Side-chain replacements in a minibinder for a Pseudomonadota nucleotidyl transferase domain protein

The starting design was a 71-residue minibinder that laid two helices against a largely helical surface of its target, a polymerase nucleotidyl transferase domain-containing protein from Pseudomonadota.

Target sequence: MARHHATFSTRSAKRAAEIFVDRLRDRYDVERAILFGSRARGDHRPDSDVDLAIVLRGERQDFIGTKLDMAGIAFDVMLETGLLVQAFPIWGDDLAHPERFANPTLIRAIASEGIGVA

Starting design: SNEILLEKAERFIERLYDLVREAVIEEIAMGGDDDEDGPARVRKKIDKVMKKVEEKVEEILERLRRRRERQ

In silico complex, binder last:
Amino acid sequence: MARHHATFSTRSAKRAAEIFVDRLRDRYDVERAILFGSRARGDHRPDSDVDLAIVLRGERQDFIGTKLDMAGIAFDVMLETGLLVQAFPIWGDDLAHPERFANPTLIRAIASEGIGVA
Amino acid sequence: SNEILLEKAERFIERLYDLVREAVIEEIAMGGDDDEDGPARVRKKIDKVMKKVEEKVEEILERLRRRRERQ
């Protein structure tokens, strides 16, 4: 008797994040990915975006250009999974230094609420 | 369904245009109080980012068009 195991709703955000990061690693040296926002807090809706902070090794690159590269990958992942990944690049140890960002409150939230996912 | 996908694509595109606002904030933060070239540098950055965003939007819309034609 064949048994199919389909636990879609409890793992779909993690799957989207894993696919996204796997493809991102073709172009970037990803140290780790951190889920944050409503899904990390547990107050999300089923169709909420997947908010990911992407910690990158190597020399800091143009922030907007990097977000656009990530957006192209995220769109492809959305076509495959139905979930939209919203990626936020962070270089080196900048996560420990919220004052370096235009929105320090966001950085502190990532650091305090974030859940490692890849 | 196509309606849900289109709605998500529209939100995605709107968020790409939000990057122009982020670029303005970043560029202003990089300038000092006595940056005489500040307005011109900010304007040049906005134009560059807007062009990149528009190119990405066109790419996304073309991908959606091709997907709908295959169906």

From the binder's first helix, L5, A9, F12 and L19 covered a mostly nonpolar stretch of the target running from I64 to L79, while R11 and R15 paired with the target's D49. From the second helix, V53 and K56 met the target's L68, and I60, R63 and L64 gathered around its F75. Binding was never measured, and all structures and effects described here are computational predictions. Each variant was made from, and compared with, the best design at that point, called the template.

With R63N, predicted binding went down sharply. In the template, this second-helix arginine had formed a salt bridge with the target's D76, donated a hydrogen bond to the backbone of G72 and leaned against F75. The variant could not be placed reliably on the target. Asparagine is short and uncharged, and probably could not reach the same partners.

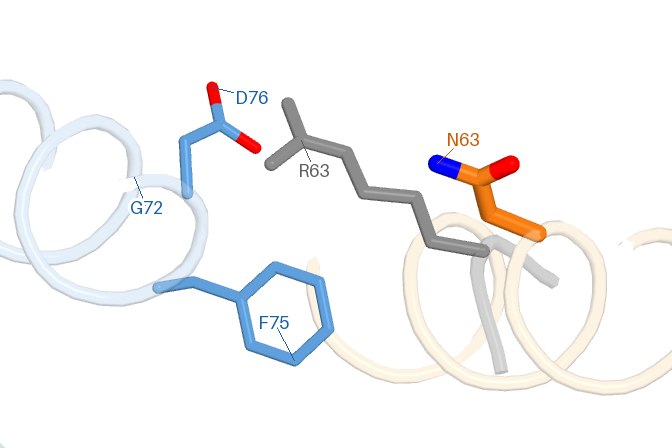
R63N near target G72, F75 and D76, with the old side chain in gray, the new one in orange and target residues in blue. In every panel, a dashed line is a polar contact in that particular model; the discussion ignores those that don't recur across predictions.

Relative to the template, R15K+E22R did essentially nothing to predicted binding. On the first helix, K15 kept the arginine's salt bridge to target D49 and its contact with Q86. The charge reversal at position 22 exchanged a salt bridge with target K67 for contact with target F63. That salt bridge appeared dispensable, although the two replacements could have offset each other. Neither was kept.

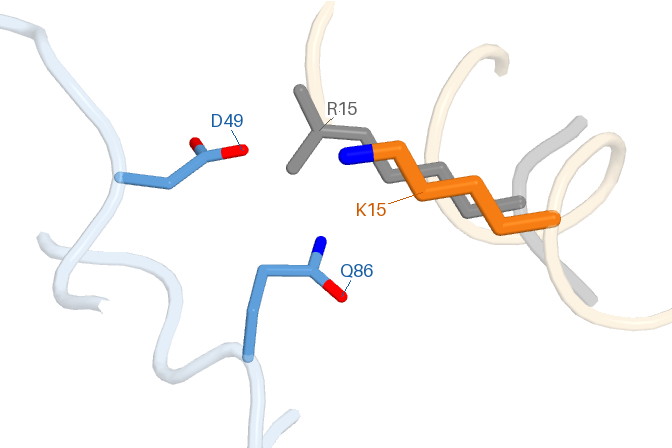
R15K with target D49 and Q86.

R15N left predicted binding about as it was. The asparagine lost the salt bridge to target D49 and only grazed Q86, which suggested that this design did not depend on a charge at position 15. The binder's R11, also paired with D49 in the template, may have been enough. The starting design remained the template.

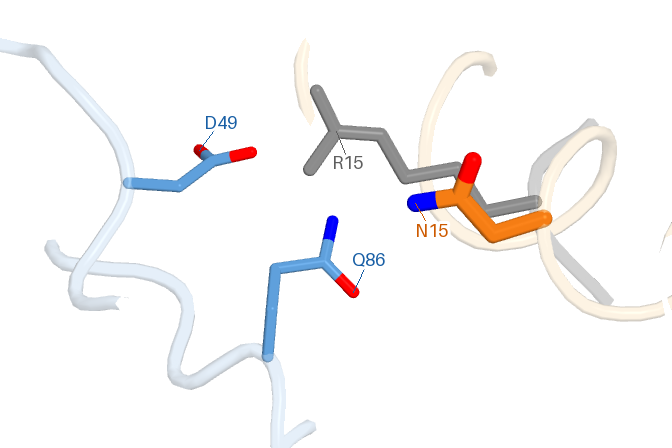
R15N with target D49 and Q86.

With I60L, predicted binding went up substantially. Both side chains rested against the target's F75 from the second helix, and in the variant the binder's I13 also reached that ring. Leucine is as large and nonpolar as isoleucine, but branches farther from the backbone and is better suited to a helix. It may therefore have let the two helices close more snugly around F75. This variant became the template.

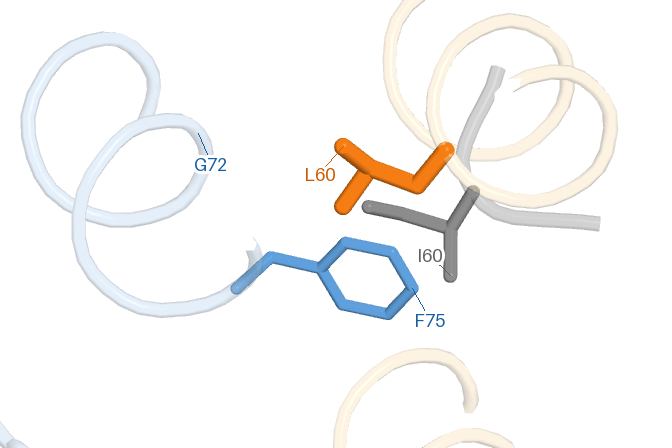
I60L with target G72 and F75.

The R63Y variant greatly reduced predicted binding relative to the new template. The salt bridge with target D76 and the hydrogen bond to G72 disappeared, and the tyrosine lay against L79 instead. The binder shifted, gaining contacts with target G82 and L68, but its A9 and I13 left F75 and its F12 left L84. The arginine's polar bonds had probably helped hold the helices in register.

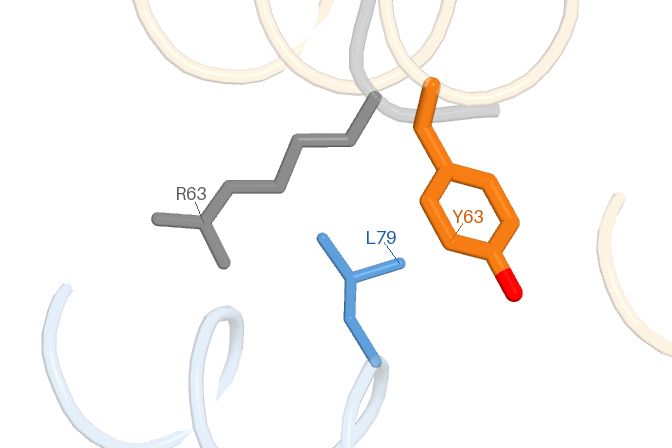
R63Y with target L79, the old binder overlaid on the new pose.

A9M reduced predicted binding. The first-helix alanine had touched the target's F75, and methionine extended this to M78 and L79, but the binder's I13 lost its contact with F75. Reaching more target residues was thus no advantage here. A small side chain may leave room for its neighbours to approach the ring.

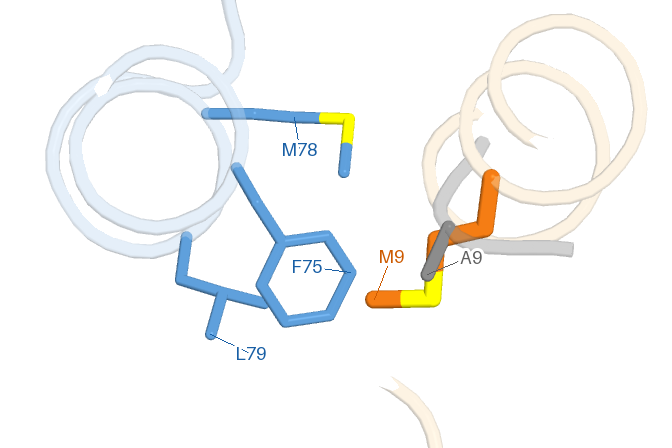
A9M with target F75, M78 and L79.

With R63H, predicted binding went down. Like tyrosine, histidine gave up the bonds to target G72 and D76 and settled against L79 as the binder moved. The binder's K8 traded its hydrogen bond to the G82 backbone for bonds to D47 and D49, while A9 and F12 again lost F75 and L84, respectively. Asparagine, tyrosine and histidine all lack arginine's combination of reach and stable positive charge, a plausible common cause of their losses.

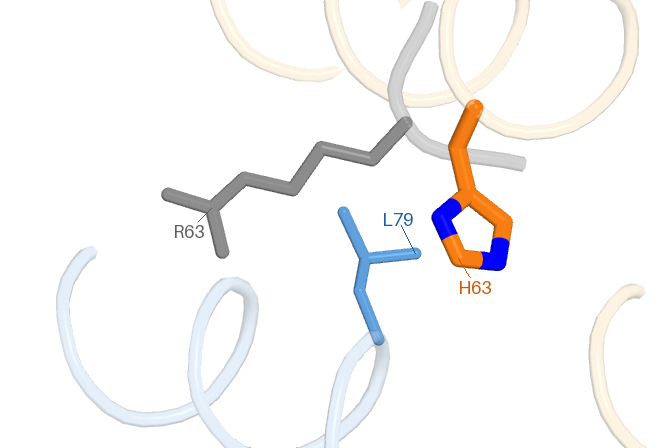
R63H with target L79, the old binder overlaid on the new pose.

The L60R variant reduced predicted binding severely against the template. Leucine had supplied a nonpolar surface for the target's F75, and with arginine no dependable binding arrangement emerged. Although the acidic D76 lay nearby on the target, a long, charged side chain was probably too costly to bury beside the ring.

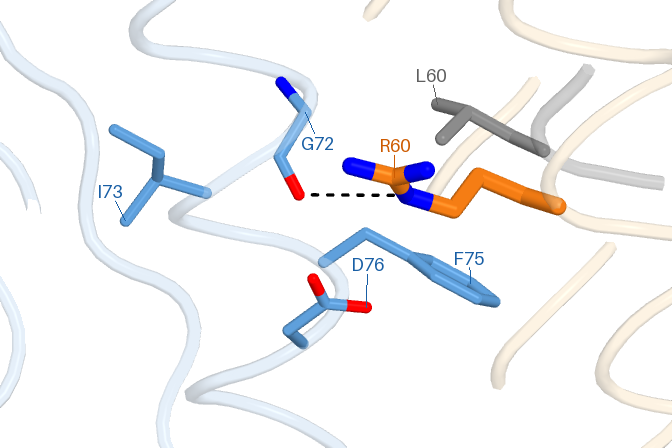
L60R with target G72, I73, F75 and D76.

L5F+L16I cut predicted binding sharply. Both positions lie in the first helix, where L5 had rested against the target's L79 and L16 had only brushed A71. The model could not settle on a placement for the variant. Either the bulkier ring or the altered branching might have disturbed the fit, and their effects could not be separated.

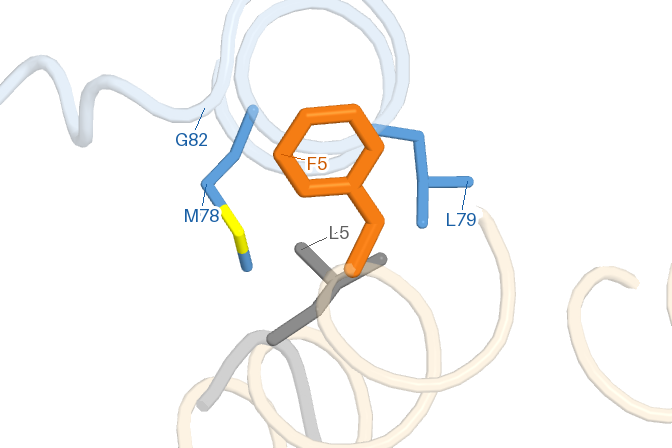
L5F with target M78, L79 and G82.

With L16A, predicted binding fell steeply. The leucine had made only marginal contact with the target's A71, yet shortening it left the binder without a well-defined position on the target. Direct contacts did not explain so large a loss. L16 may fill space between the binder's helices and support the neighbouring F12 and L19.

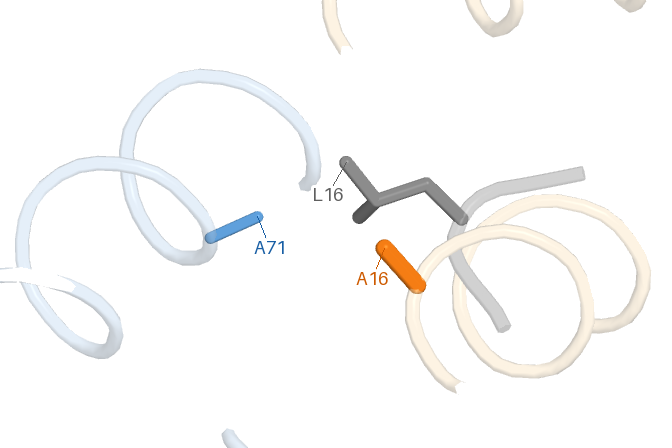
L16A with target A71.

Compared with the template, the L60Y variant greatly reduced predicted binding. Tyrosine still met the target's F75, but the binder's L19 lost target I64 and L68, and its R67 lost L79. New contacts of binder A23 and E26 with target F63, and of V24 with target I64, did not compensate. The larger ring probably unseated the helices, suggesting that position 60 needed a particular size and shape as well as nonpolar character.

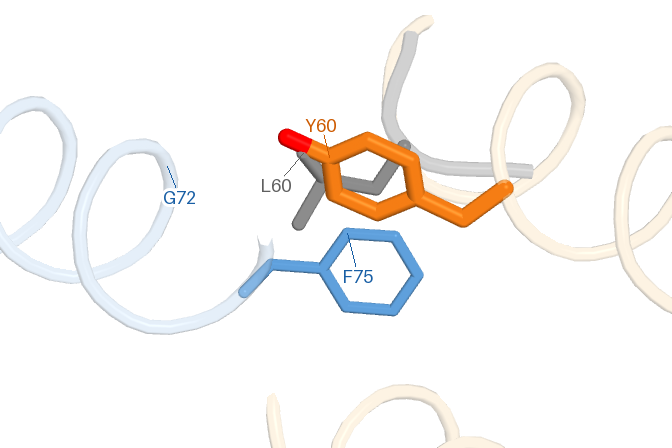
L60Y with target G72 and F75.

R67H boosted predicted binding. Near the end of the binder's second helix, arginine had lain against the target's L79 and hydrogen-bonded to its backbone. Histidine kept the packing without the hydrogen bond, so the contacts alone did not account for the gain. A compact, mostly neutral ring may cover this leucine at less cost than a flexible, charged chain. The replacement was carried forward with I60L in a new template.

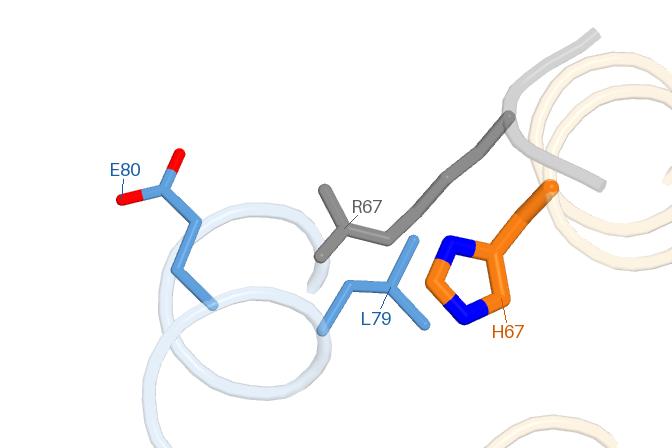
R67H with target L79 and E80.

With L16Y, predicted binding went down sharply. In place of leucine's faint contact with the target's A71, the model offered no trustworthy arrangement of the complex. A larger side chain thus fared as poorly as a smaller one, consistent with a tightly fitted space around position 16.

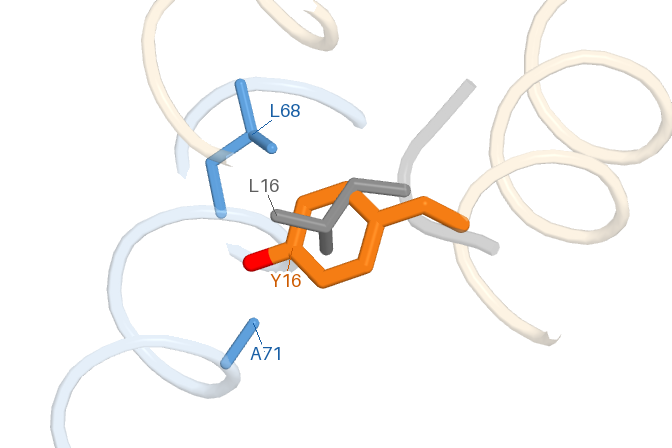
L16Y with target L68 and A71.

The L16W variant lowered predicted binding far below that of the template. Tryptophan made fuller contact with the target's A71 than leucine had, but the binder's L19 lost target K67 and L68, and its A23 lost target I64. The bulky indole probably propped this part of the first helix away from the surface.

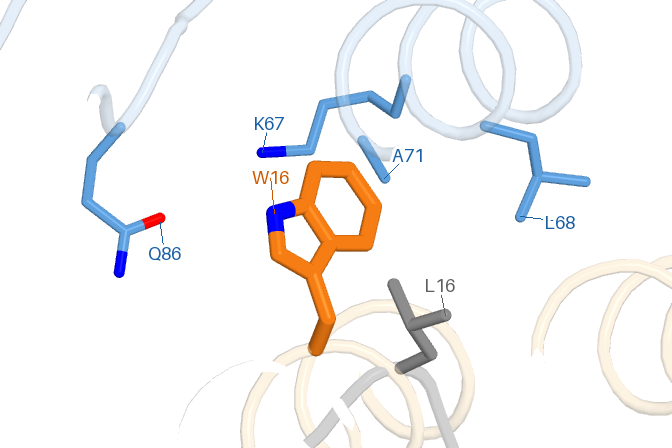
L16W with target K67, L68, A71 and Q86.

K8L+K52Q boosted predicted binding. In this template, K8 on the first helix had only skimmed the target, whereas leucine nestled against M78 and G82, a nonpolar setting that plausibly suited it. On the second helix, Q52 gave up the lysine's salt bridge with target D62 and lightly touched target I64 and L68. The binder's R11 gained a salt bridge with D49, a hydrogen bond to the D47 backbone and contact with L84, while its L5, I13 and A23 lost target M78, F75 and I64, respectively. Neither replacement was tested alone, so the gain belonged to the pair, and both entered the template.

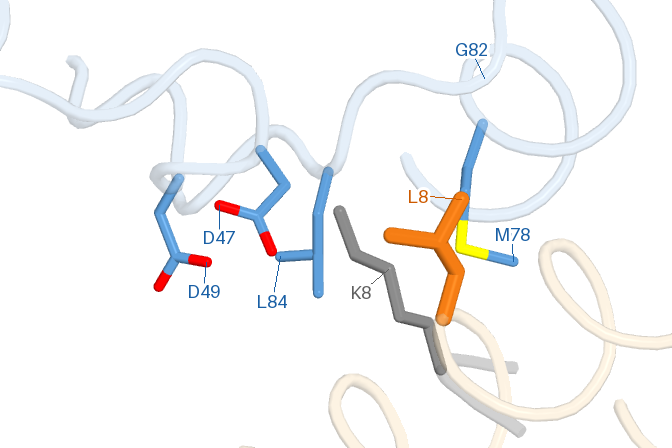
K8L with target D47, D49, M78, G82 and L84.

With R15Y, predicted binding dropped heavily. Tyrosine lost the salt bridge to target D49, kept Q86 and reached A71 and L84. The binder's L5, A9 and R11 lost target L79, F75 and L84, respectively, while E22, A23 and E26 gained contacts farther along the helix. Because the uncharged asparagine had been tolerated, albeit in an earlier template, the ring's bulk was a likelier cause than the missing charge.

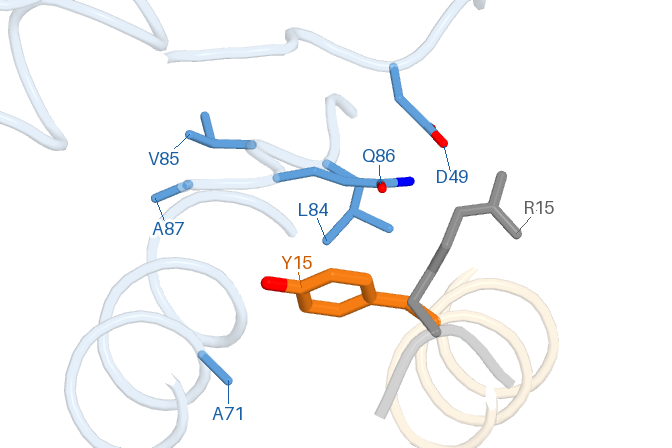
R15Y with target D49, A71, L84, V85, Q86 and A87.

The V42I variant did essentially nothing to predicted binding relative to the template. Neither valine nor the slightly larger isoleucine made sustained contact with the target from this second-helix position, which was consistent with the lack of effect. The replacement was not kept.

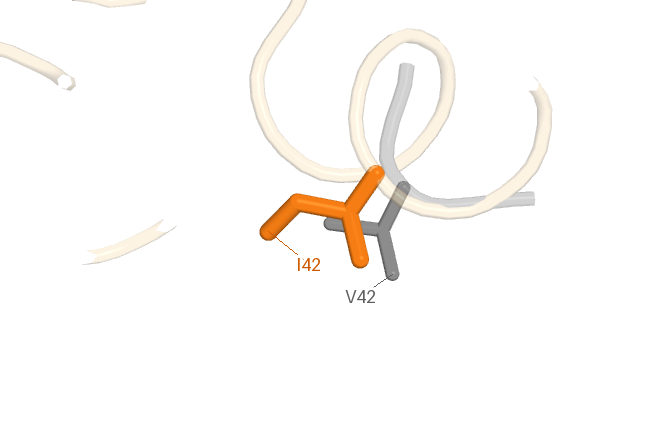
V42I, with no target residue close enough to be drawn.

The best design overall was K8L+K52Q+I60L+R67H. Its interface was modelled with confidence, and its predicted binding was far better than that of the starting design.

Final design: SNEILLELAERFIERLYDLVREAVIEEIAMGGDDDEDGPARVRKKIDKVMKQVEEKVEELLERLRRHRERQ

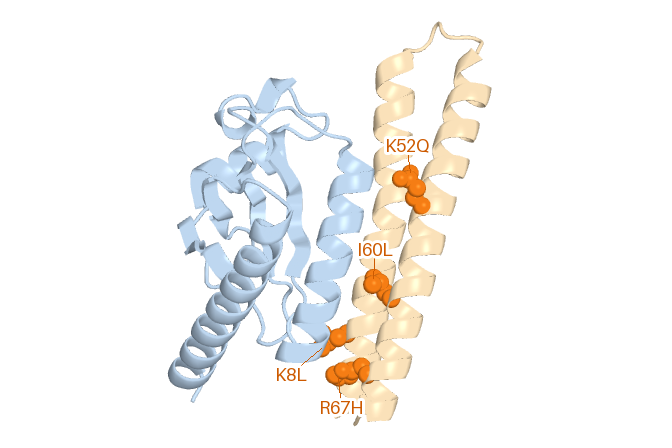
The whole final complex, with the target in pale blue, the binder in pale orange and side chains that differ from the start as orange spheres.

Taken together, the predictions favored close nonpolar cover of the target's F75 by binder positions 9, 12, 60 and 64, with a small residue at 9 and leucine at 60. F12 also spanned target A71, A74, M78 and L84, while L19, V49, V53 and K56 covered the patch around target I64 and L68. At the other end, histidine was preferred to arginine at binder position 67, joining L5 against target L79, and leucine at 8 was favored in combination with glutamine at 52. Among polar contacts, arginine at binder position 63, bonded to target D76 and the G72 backbone, outperformed every alternative tried. R11 and R15 both paired with target D49, although position 15 also tolerated lysine or asparagine in the starting design.

The predictions disfavored replacing R63, placing charge or a large ring at position 60, enlarging A9 and putting tyrosine at 15. They also favored leaving L16 in place, despite its slight contact with the target. Larger side chains at 9, 15 and 16 gained local contacts while their neighbours lost others, so the modelled target rewarded side chains that fitted without displacing the rest of the interface.